Antibody Fv design against acylphosphatase

Target, acylphosphatase from Gordonia sp. (residues unprefixed): MSATQQRLTAWVHGHVQGVGFRWWTRSRALELGLVGYAANQADGRVLVVAEGPRADLDQLVDWLRNGNTPGQVTLVVDDFSVARRDLQGFHER

Starting Fv (heavy chain H:, light chain L:, each numbered sequentially): VH: EVQLQQSGPELVKPGASVKMSCKASGYGFTITPSHWVKQKPGQGLEWIGYIFPYFGETKYNEKFKGKATLTSDKSSSTAYMELSSLTSEDSAVYYCARGFSGLYWGQGTLVTVSA VL: DIVMTQSPATLSVTPGDRVSLSCRASQSIGRSFHWYRQKSHESPRLLIKYASTLASGIPSRFSGSGSGSDFTLSINSVEPEDVGVYYCQNDRKIPFTFGSGTKLEIK

This is the structural model for those sequences.
Amino acid sequence: MSATQQRLTAWVHGHVQGVGFRWWTRSRALELGLVGYAANQADGRVLVVAEGPRADLDQLVDWLRNGNTPGQVTLVVDDFSVARRDLQGFHER
Amino acid sequence: EVQLQQSGPELVKPGASVKMSCKASGYGFTITPSHWVKQKPGQGLEWIGYIFPYFGETKYNEKFKGKATLTSDKSSSTAYMELSSLTSEDSAVYYCARGFSGLYWGQGTLVTVSA
Amino acid sequence: DIVMTQSPATLSVTPGDRVSLSCRASQSIGRSFHWYRQKSHESPRLLIKYASTLASGIPSRFSGSGSGSDFTLSINSVEPEDVGVYYCQNDRKIPFTFGSGTKLEIK
């Protein structure tokens, strides 16, 4: 089975900074075999960028919306695009 | 070596409080959640909550709000749980555990509440 | 709360048997699902994380499968040291919940 790589860009709103959210996101992404990063934004959001098979990216998005996130997520705005394949590992920024 | 060393058994009276400890070594304690789990004798497992020590973020099972209080001391890499207003229903083994997904457990602390 | 239902409650086997343990979640939890074994008088030990990933130090006779709401732990050749109670766990949503356990015993 061929796994088509895609790029997720997700903007996560809520009480998501200063609560361990980026570390939990990294842990979840690594279990899914995804590469990318989670980065605090100046406006209080967290930007999540991830690349991998669409099915695994969909699971990450579902976790961001409905999972056991630290703090409290109020909205996830997600977008999918062609993978750039310029990422290694998964990091907190 | 990763280790979670829990404090020794407690024999306490109804209405009292007890505070137990879980000393961690061999991993990044401050950036890893510490969980607590209850197991009554011959019974299953019941998740109490976690603390993320770096930020002090806690989450509790609603059933244990008001019963359990989770704290940590980053300088000693030690997580604590205090149980208040003890009754016989609180008699159990209490485990600390660490991890984001899939937990690694300490040896447990036996609490016996007896009049 | 997500209810985790394990079956059977008790499984009596002969060494060398292939066995399967079942766990069902009351709603879909994706792969936010783990298996533990608890030997008598010991703490639980992680066997399988994220439904199918073998934990470090766990023998290859153990395997896990499933996604969503139906999960299976398989032991392809039971050994006497495998006796204990097996628990499944949801960590998709708070509160995290465990099944009631499957006791594995040797005839």

Every structure and binding outcome here comes from computation, not experiment.

1. What does H:I31T do to the starting design? The mutant comes out about level in the prediction, so the parent sequence stays. H:Thr31 rests against target Trp23 as isoleucine did, suggesting that this CDR-H1 contact tolerates a smaller, more polar side chain. Elsewhere, H:Lys59 loses its packing against Pro70.

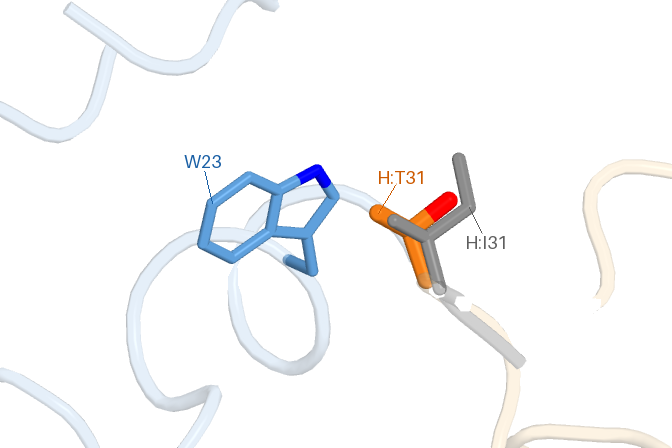
H:I31T beside target Trp23, with the old side chain gray, the new one orange and target residues blue. Throughout, dashed lines are the polar contacts of just the one model drawn; only those that persist from model to model count as bonds in the text.

2. How does H:E57G fare in CDR-H2? It comes out behind in the prediction and is dropped. H:Glu57 touches Val19 and hydrogen-bonds to the Gly71 backbone, whereas the mutant cannot be placed reliably. Glycine has no side chain to offer and may also loosen the loop.

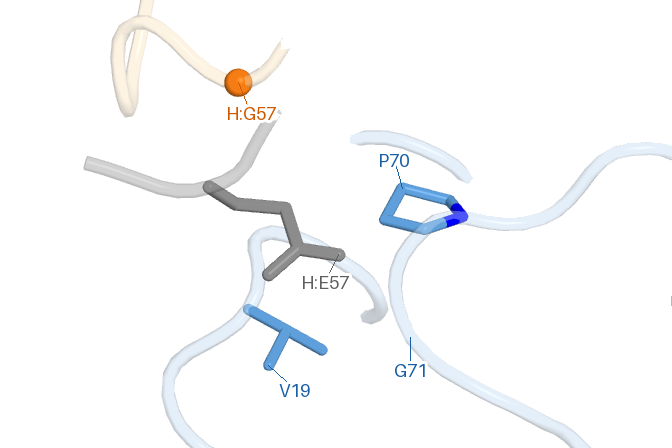
H:E57G with target Val19, Pro70 and Gly71.

3. What follows from H:F55I in the same loop? By the model, this mutant is far less likely to bind, and it is discarded. H:Phe55 lies across Gly18, Val19, Gly20 and Trp23, but no dependable pose emerges with isoleucine. A flat ring probably covers this glycine-rich surface better than a branched chain.

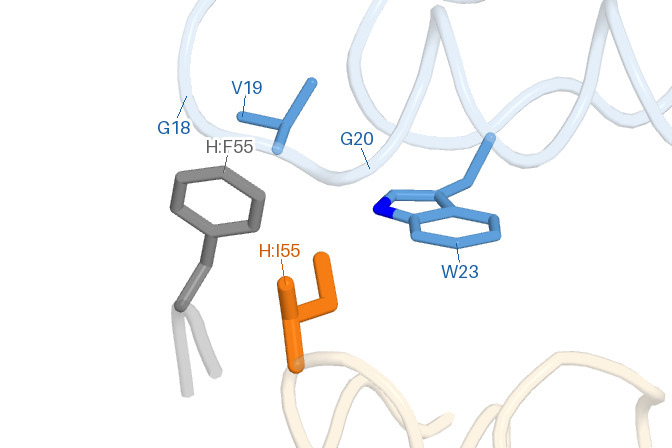
H:F55I with target Gly18, Val19, Gly20 and Trp23.

4. Where does L:F96L leave the design? It comes out ahead in the prediction and becomes the parent sequence. In CDR-L3, L:Phe96 presses against Asn68, which leucine only grazes. L:Asp91 gains a hydrogen bond to Asn68, while L:Tyr50 loses contact with Leu32. The smaller residue may leave room for that polar pairing.

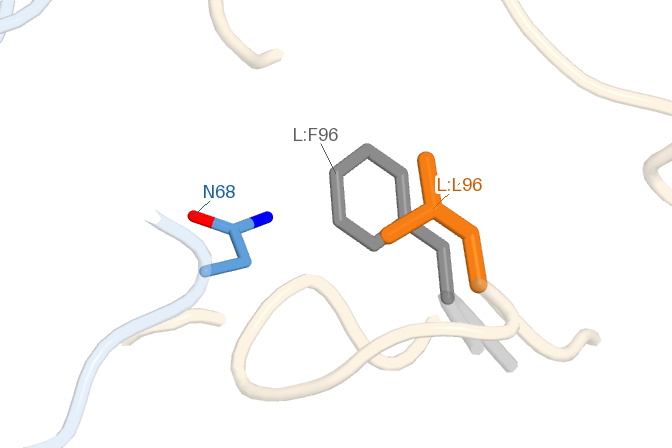
L:F96L beside target Asn68.

5. What happens with H:E57N? The mutant is more likely to bind, by the model, and is carried forward. H:Asn57 still touches Val19 but hydrogen-bonds to its backbone instead of Gly71's. H:Phe52 gains Trp24 and H:Tyr54 gains Trp23, although hydrogen bonds from L:Tyr50 to Arg28 and the L:Asp91 backbone to Asn68 disappear. A short amide seems to suit this target loop, supplying a bond that glycine cannot.

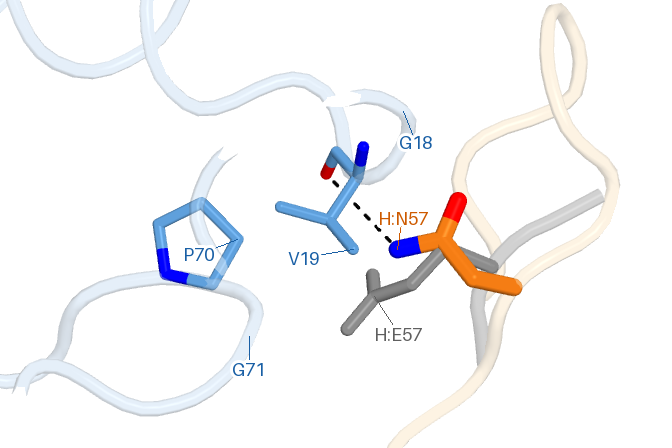
H:E57N with target Gly18, Val19, Pro70 and Gly71.

6. How does H:F100Y in CDR-H3 compare? The prediction is essentially unchanged, and the parent sequence stands. Either ring sits against Trp23, Trp24 and Ser27 on the target helix, and the added hydroxyl finds no evident partner.

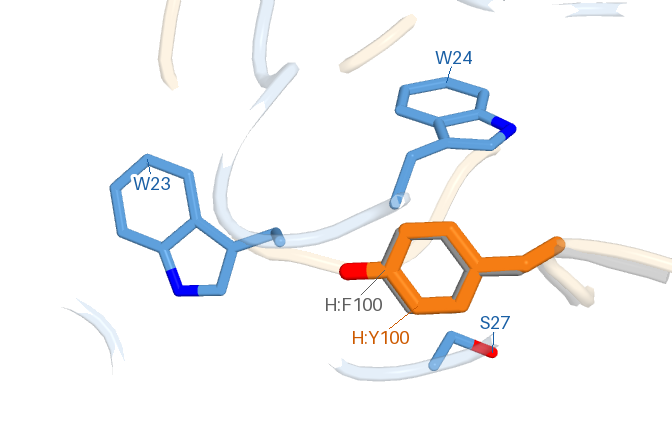
H:F100Y with target Trp23, Trp24 and Ser27.

7. What is the effect of H:I31V/L:F33L? The pair comes out ahead in the prediction, and both replacements are kept. H:Val31 preserves the Trp23 contact, while L:33 in CDR-L1 has no lasting target contact as either residue. The contacts do not explain the gain, and neither replacement can be credited alone.

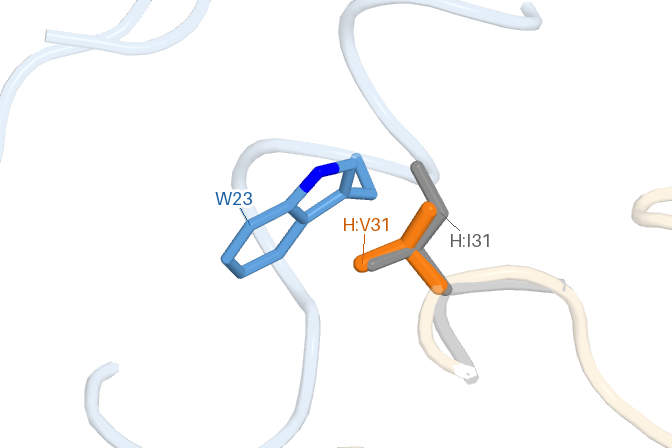
H:I31V beside target Trp23.

8. How does the design respond to L:K49A/L:D91E? It falls far behind in the prediction, so neither replacement stays. Alanine removes the salt bridge between framework residue L:Lys49 and Glu31, and L:Glu91 pairs with Arg28 where aspartate bonded to Asn68. The binder shifts, gaining heavy-chain contacts at Ser27, Arg28 and Glu31 but losing some at Gly20 and Trp24. The missing charge, the longer acid or both could be responsible.

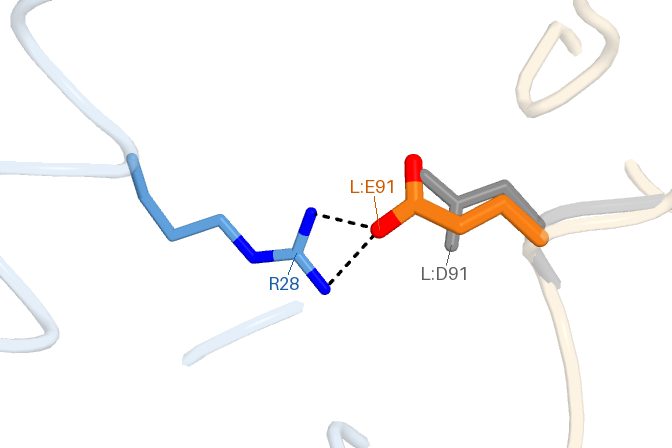
L:D91E near target Arg28, with the old binder laid onto the new pose.

9. What about H:F52T/H:F100M? The model makes this mutant far less likely to bind, and it is set aside. In the parent sequence, both rings meet Trp23 and Trp24, with H:Phe52 also reaching Gly20 and H:Phe100 reaching Ser27. Without them the placement is uncertain, suggesting that the tryptophan patch favors aromatic partners.

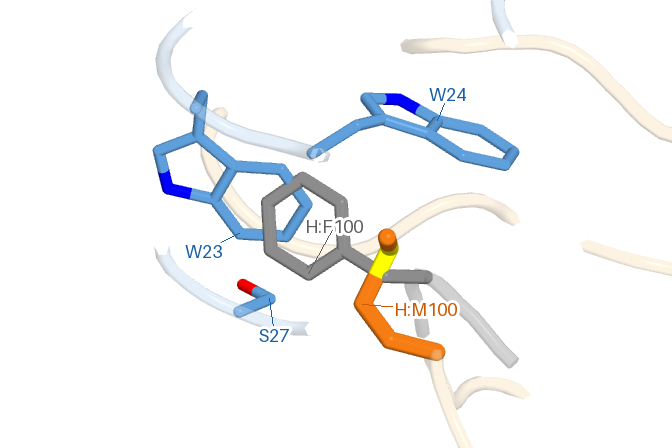
H:F100M with target Trp23, Trp24 and Ser27.

10. Where does H:V31D/H:N57G land? Far behind in the prediction, leaving the parent sequence in place. H:Val31 touches Trp23 and H:Asn57 bonds to the Val19 backbone, but the mutant has no trustworthy pose. Glycine at H:57 has already fared poorly alone, and a charge beside Trp23 may add to the cost.

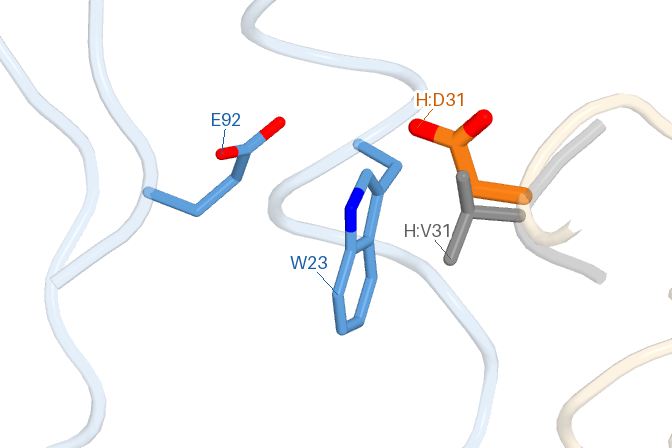
H:V31D with target Trp23 and Glu92, the mutant laid onto the earlier design's pose.

11. What comes of H:P33V/L:R92Y? By the model, it is about as likely to bind as the parent sequence, which is retained. L:Tyr92 trades arginine's salt bridge with Asp62 for a hydrogen bond and lies against Asp62 and Trp63. New hydrogen bonds elsewhere reach Arg28 and Trp63, but Trp24 loses its contacts with H:33, H:Tyr50 and H:Phe52. The gains and losses plausibly cancel.

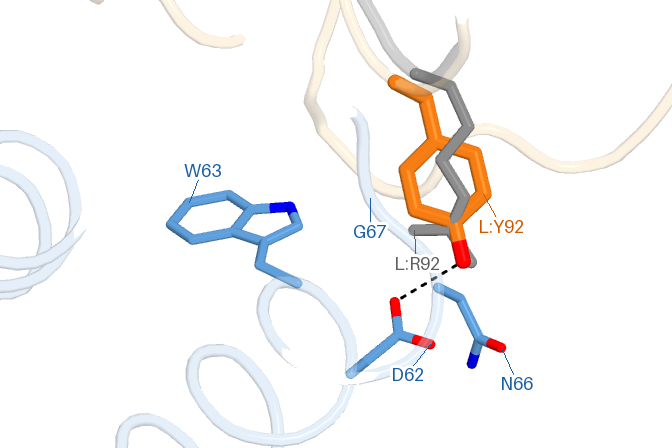
L:R92Y with target Asp62, Trp63, Asn66 and Gly67.

12. How does H:Y54W/H:K59S turn out? This CDR-H2 mutant ends far behind in the prediction and is not kept. H:Tyr54 only brushes Trp23, whereas H:Lys59 bonds to the Thr69 and Gly71 backbones and lies along Pro70. The mutant's pose is unresolved. Serine is probably too short to reach that loop, though the bulkier tryptophan could also interfere.

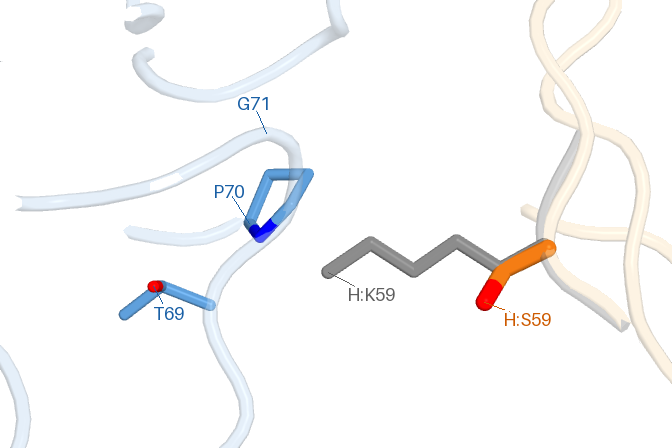
H:K59S with target Thr69, Pro70 and Gly71, the mutant laid onto the earlier design's pose.

13. What does H:T32E do in CDR-H1? Binding becomes less likely, by the model, so threonine stays. Neither residue makes a steady target contact, which leaves the result unexplained by the interface.

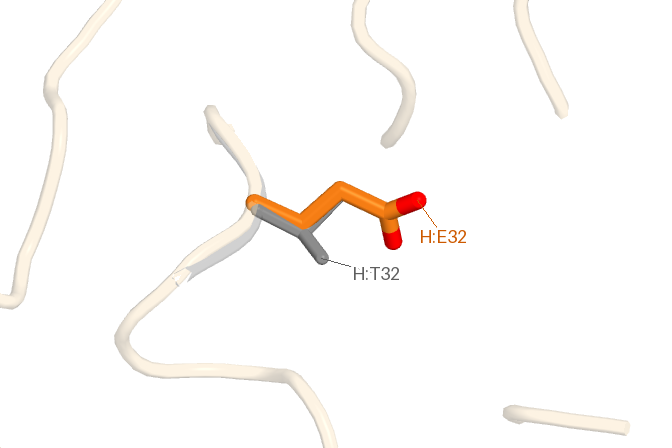
H:T32E, with no target residue close enough to be drawn.

14. How does H:Y50F fare? It comes out far behind in the prediction and is dropped. H:Tyr50 in CDR-H2 sits against Trp24, but phenylalanine meets Asn68 in a shifted pose. H:Pro33 and H:Phe52 also lose Trp24, while contacts around Arg28 rearrange and L:Tyr50 gains Trp63. The hydroxyl may help orient the binder, although it shows no hydrogen bond to the target.

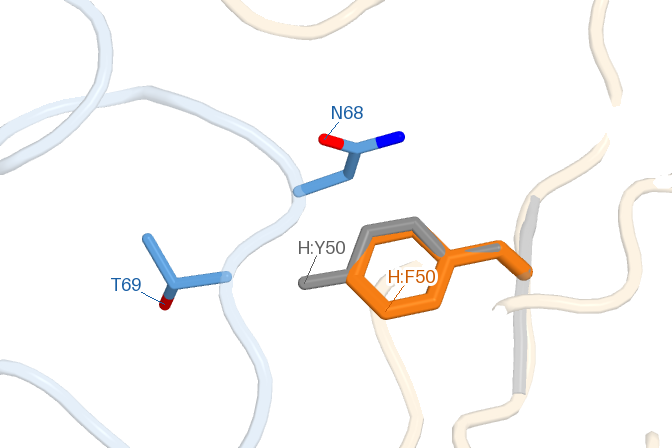
H:Y50F with target Asn68 and Thr69, the old binder laid onto the new pose.

15. What follows from L:R92Y/L:I94V in CDR-L3? The mutant is less likely to bind, by the model, and the parent sequence holds. L:Tyr92 keeps the backbone bond to Asn68 and touches Asn66 and Gly67, but the Asp62 salt bridge is gone. L:Val94 only skims Asn68, where isoleucine fits closely. Unlike in mutant 11, tyrosine makes no substitute bond to Asp62, so either loss may matter.

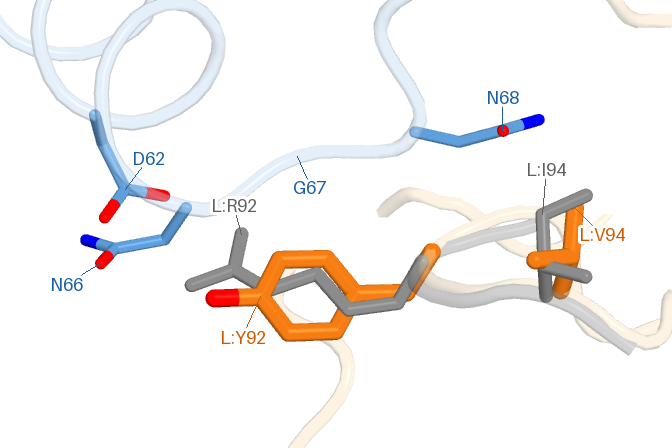
L:R92Y/L:I94V with target Asp62, Asn66, Gly67 and Asn68.

16. What happens with H:F100W/L:Y50F? The pair comes out ahead in the prediction and joins the parent sequence. H:Trp100 keeps Trp23, Trp24 and Ser27, adds Gly20 and Pro70, and bonds to Arg28 through its backbone. L:Phe50 in CDR-L2 keeps Arg28 and Glu31 and adds Trp63. L:Ser32 now bonds to Trp63, and L:Asp91 gains an Arg28 salt bridge and a backbone bond to Asn68. This wider coverage apparently outweighs the Trp24 contacts lost by H:Pro33, H:Tyr50 and H:Phe52, though neither replacement is tested alone.

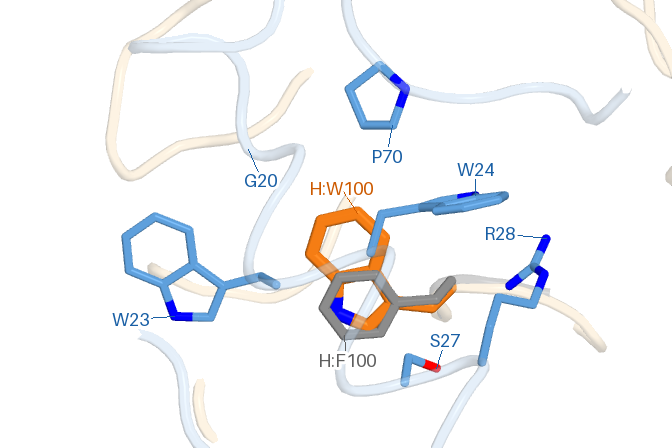
H:F100W with target Gly20, Trp23, Trp24, Ser27, Arg28 and Pro70.

17. How does L:R31S/L:R92K compare? By the model, it is far less likely to bind, and both arginines stay. L:Ser31 in CDR-L1 exchanges glancing contacts with Leu32, Gln59 and Trp63 for a hydrogen bond to Gln59. L:Lys92 preserves the Asp62 salt bridge and Asn68 backbone bond while adding Asn66 and Gly67. These contacts do not account for so large a drop.

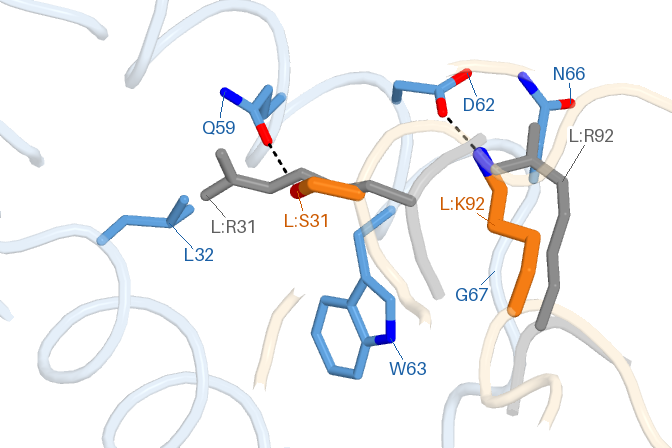
L:R31S/L:R92K with target Leu32, Gln59, Asp62, Trp63, Asn66 and Gly67.

18. What is the effect of H:V31D/H:W100F? The prediction puts it far behind, and it is discarded. H:Asp31 still touches Trp23, but H:Phe100 gives up Gly20, Pro70 and the Arg28 bond. Three heavy-chain residues regain Trp24, while the light chain loses Trp63 contacts and its Arg28 salt bridge. This reversal suggests that tryptophan supports the wider network, although a charge against Trp23 may also hurt.

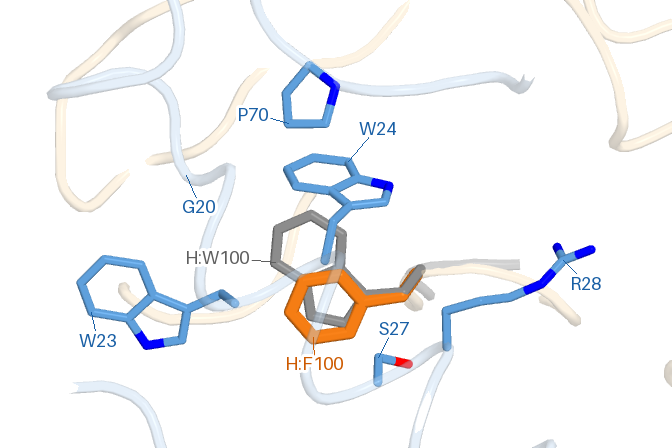
H:W100F with target Gly20, Trp23, Trp24, Ser27, Arg28 and Pro70.

The best design overall is mutant 16, carrying H:I31V/H:E57N/H:F100W/L:F33L/L:Y50F/L:F96L. It comes out far ahead of the start in the prediction, with a confidently modelled interface.

Its sequence: VH: EVQLQQSGPELVKPGASVKMSCKASGYGFTVTPSHWVKQKPGQGLEWIGYIFPYFGNTKYNEKFKGKATLTSDKSSSTAYMELSSLTSEDSAVYYCARGWSGLYWGQGTLVTVSA VL: DIVMTQSPATLSVTPGDRVSLSCRASQSIGRSLHWYRQKSHESPRLLIKFASTLASGIPSRFSGSGSGSDFTLSINSVEPEDVGVYYCQNDRKIPLTFGSGTKLEIK

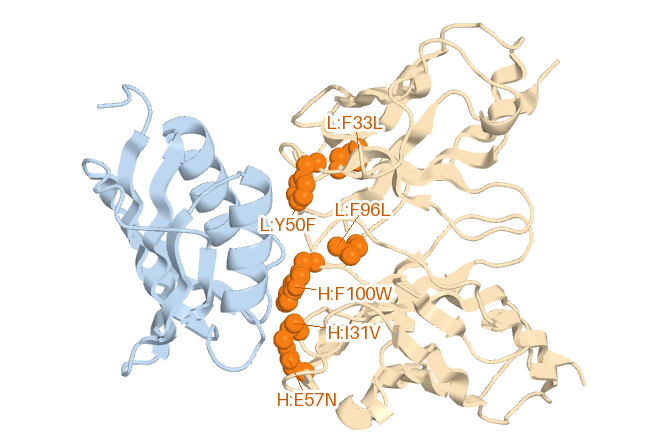
The final complex, with the target pale blue, the binder pale orange and side chains that differ from the start as orange spheres.

Against this target, the predictions favor aromatic side chains over the Gly18 to Gly20 loop and the Trp23/Trp24 patch, chiefly H:Phe52, H:Phe55 and H:Trp100, with an uncharged residue at H:31. They favor hydrogen-bond donors that reach the target's loop backbones: H:Asn57 for Val19, and H:Lys59 for Thr69 and Gly71. On the light chain, the preferred design pairs L:Lys49 with Glu31, L:Asp91 with Arg28 and L:Arg92 with Asp62. It also sets L:Phe50 against Trp63 and L:Ile94 against Asn68, with leucine rather than phenylalanine at L:96.

The predictions disfavor isoleucine at H:55, glycine at H:57, glutamate at H:32 and phenylalanine at H:50. On the evidence of paired replacements only, they also argue against aspartate at H:31, a short side chain at H:59, and disturbing the light chain's charged interface residues.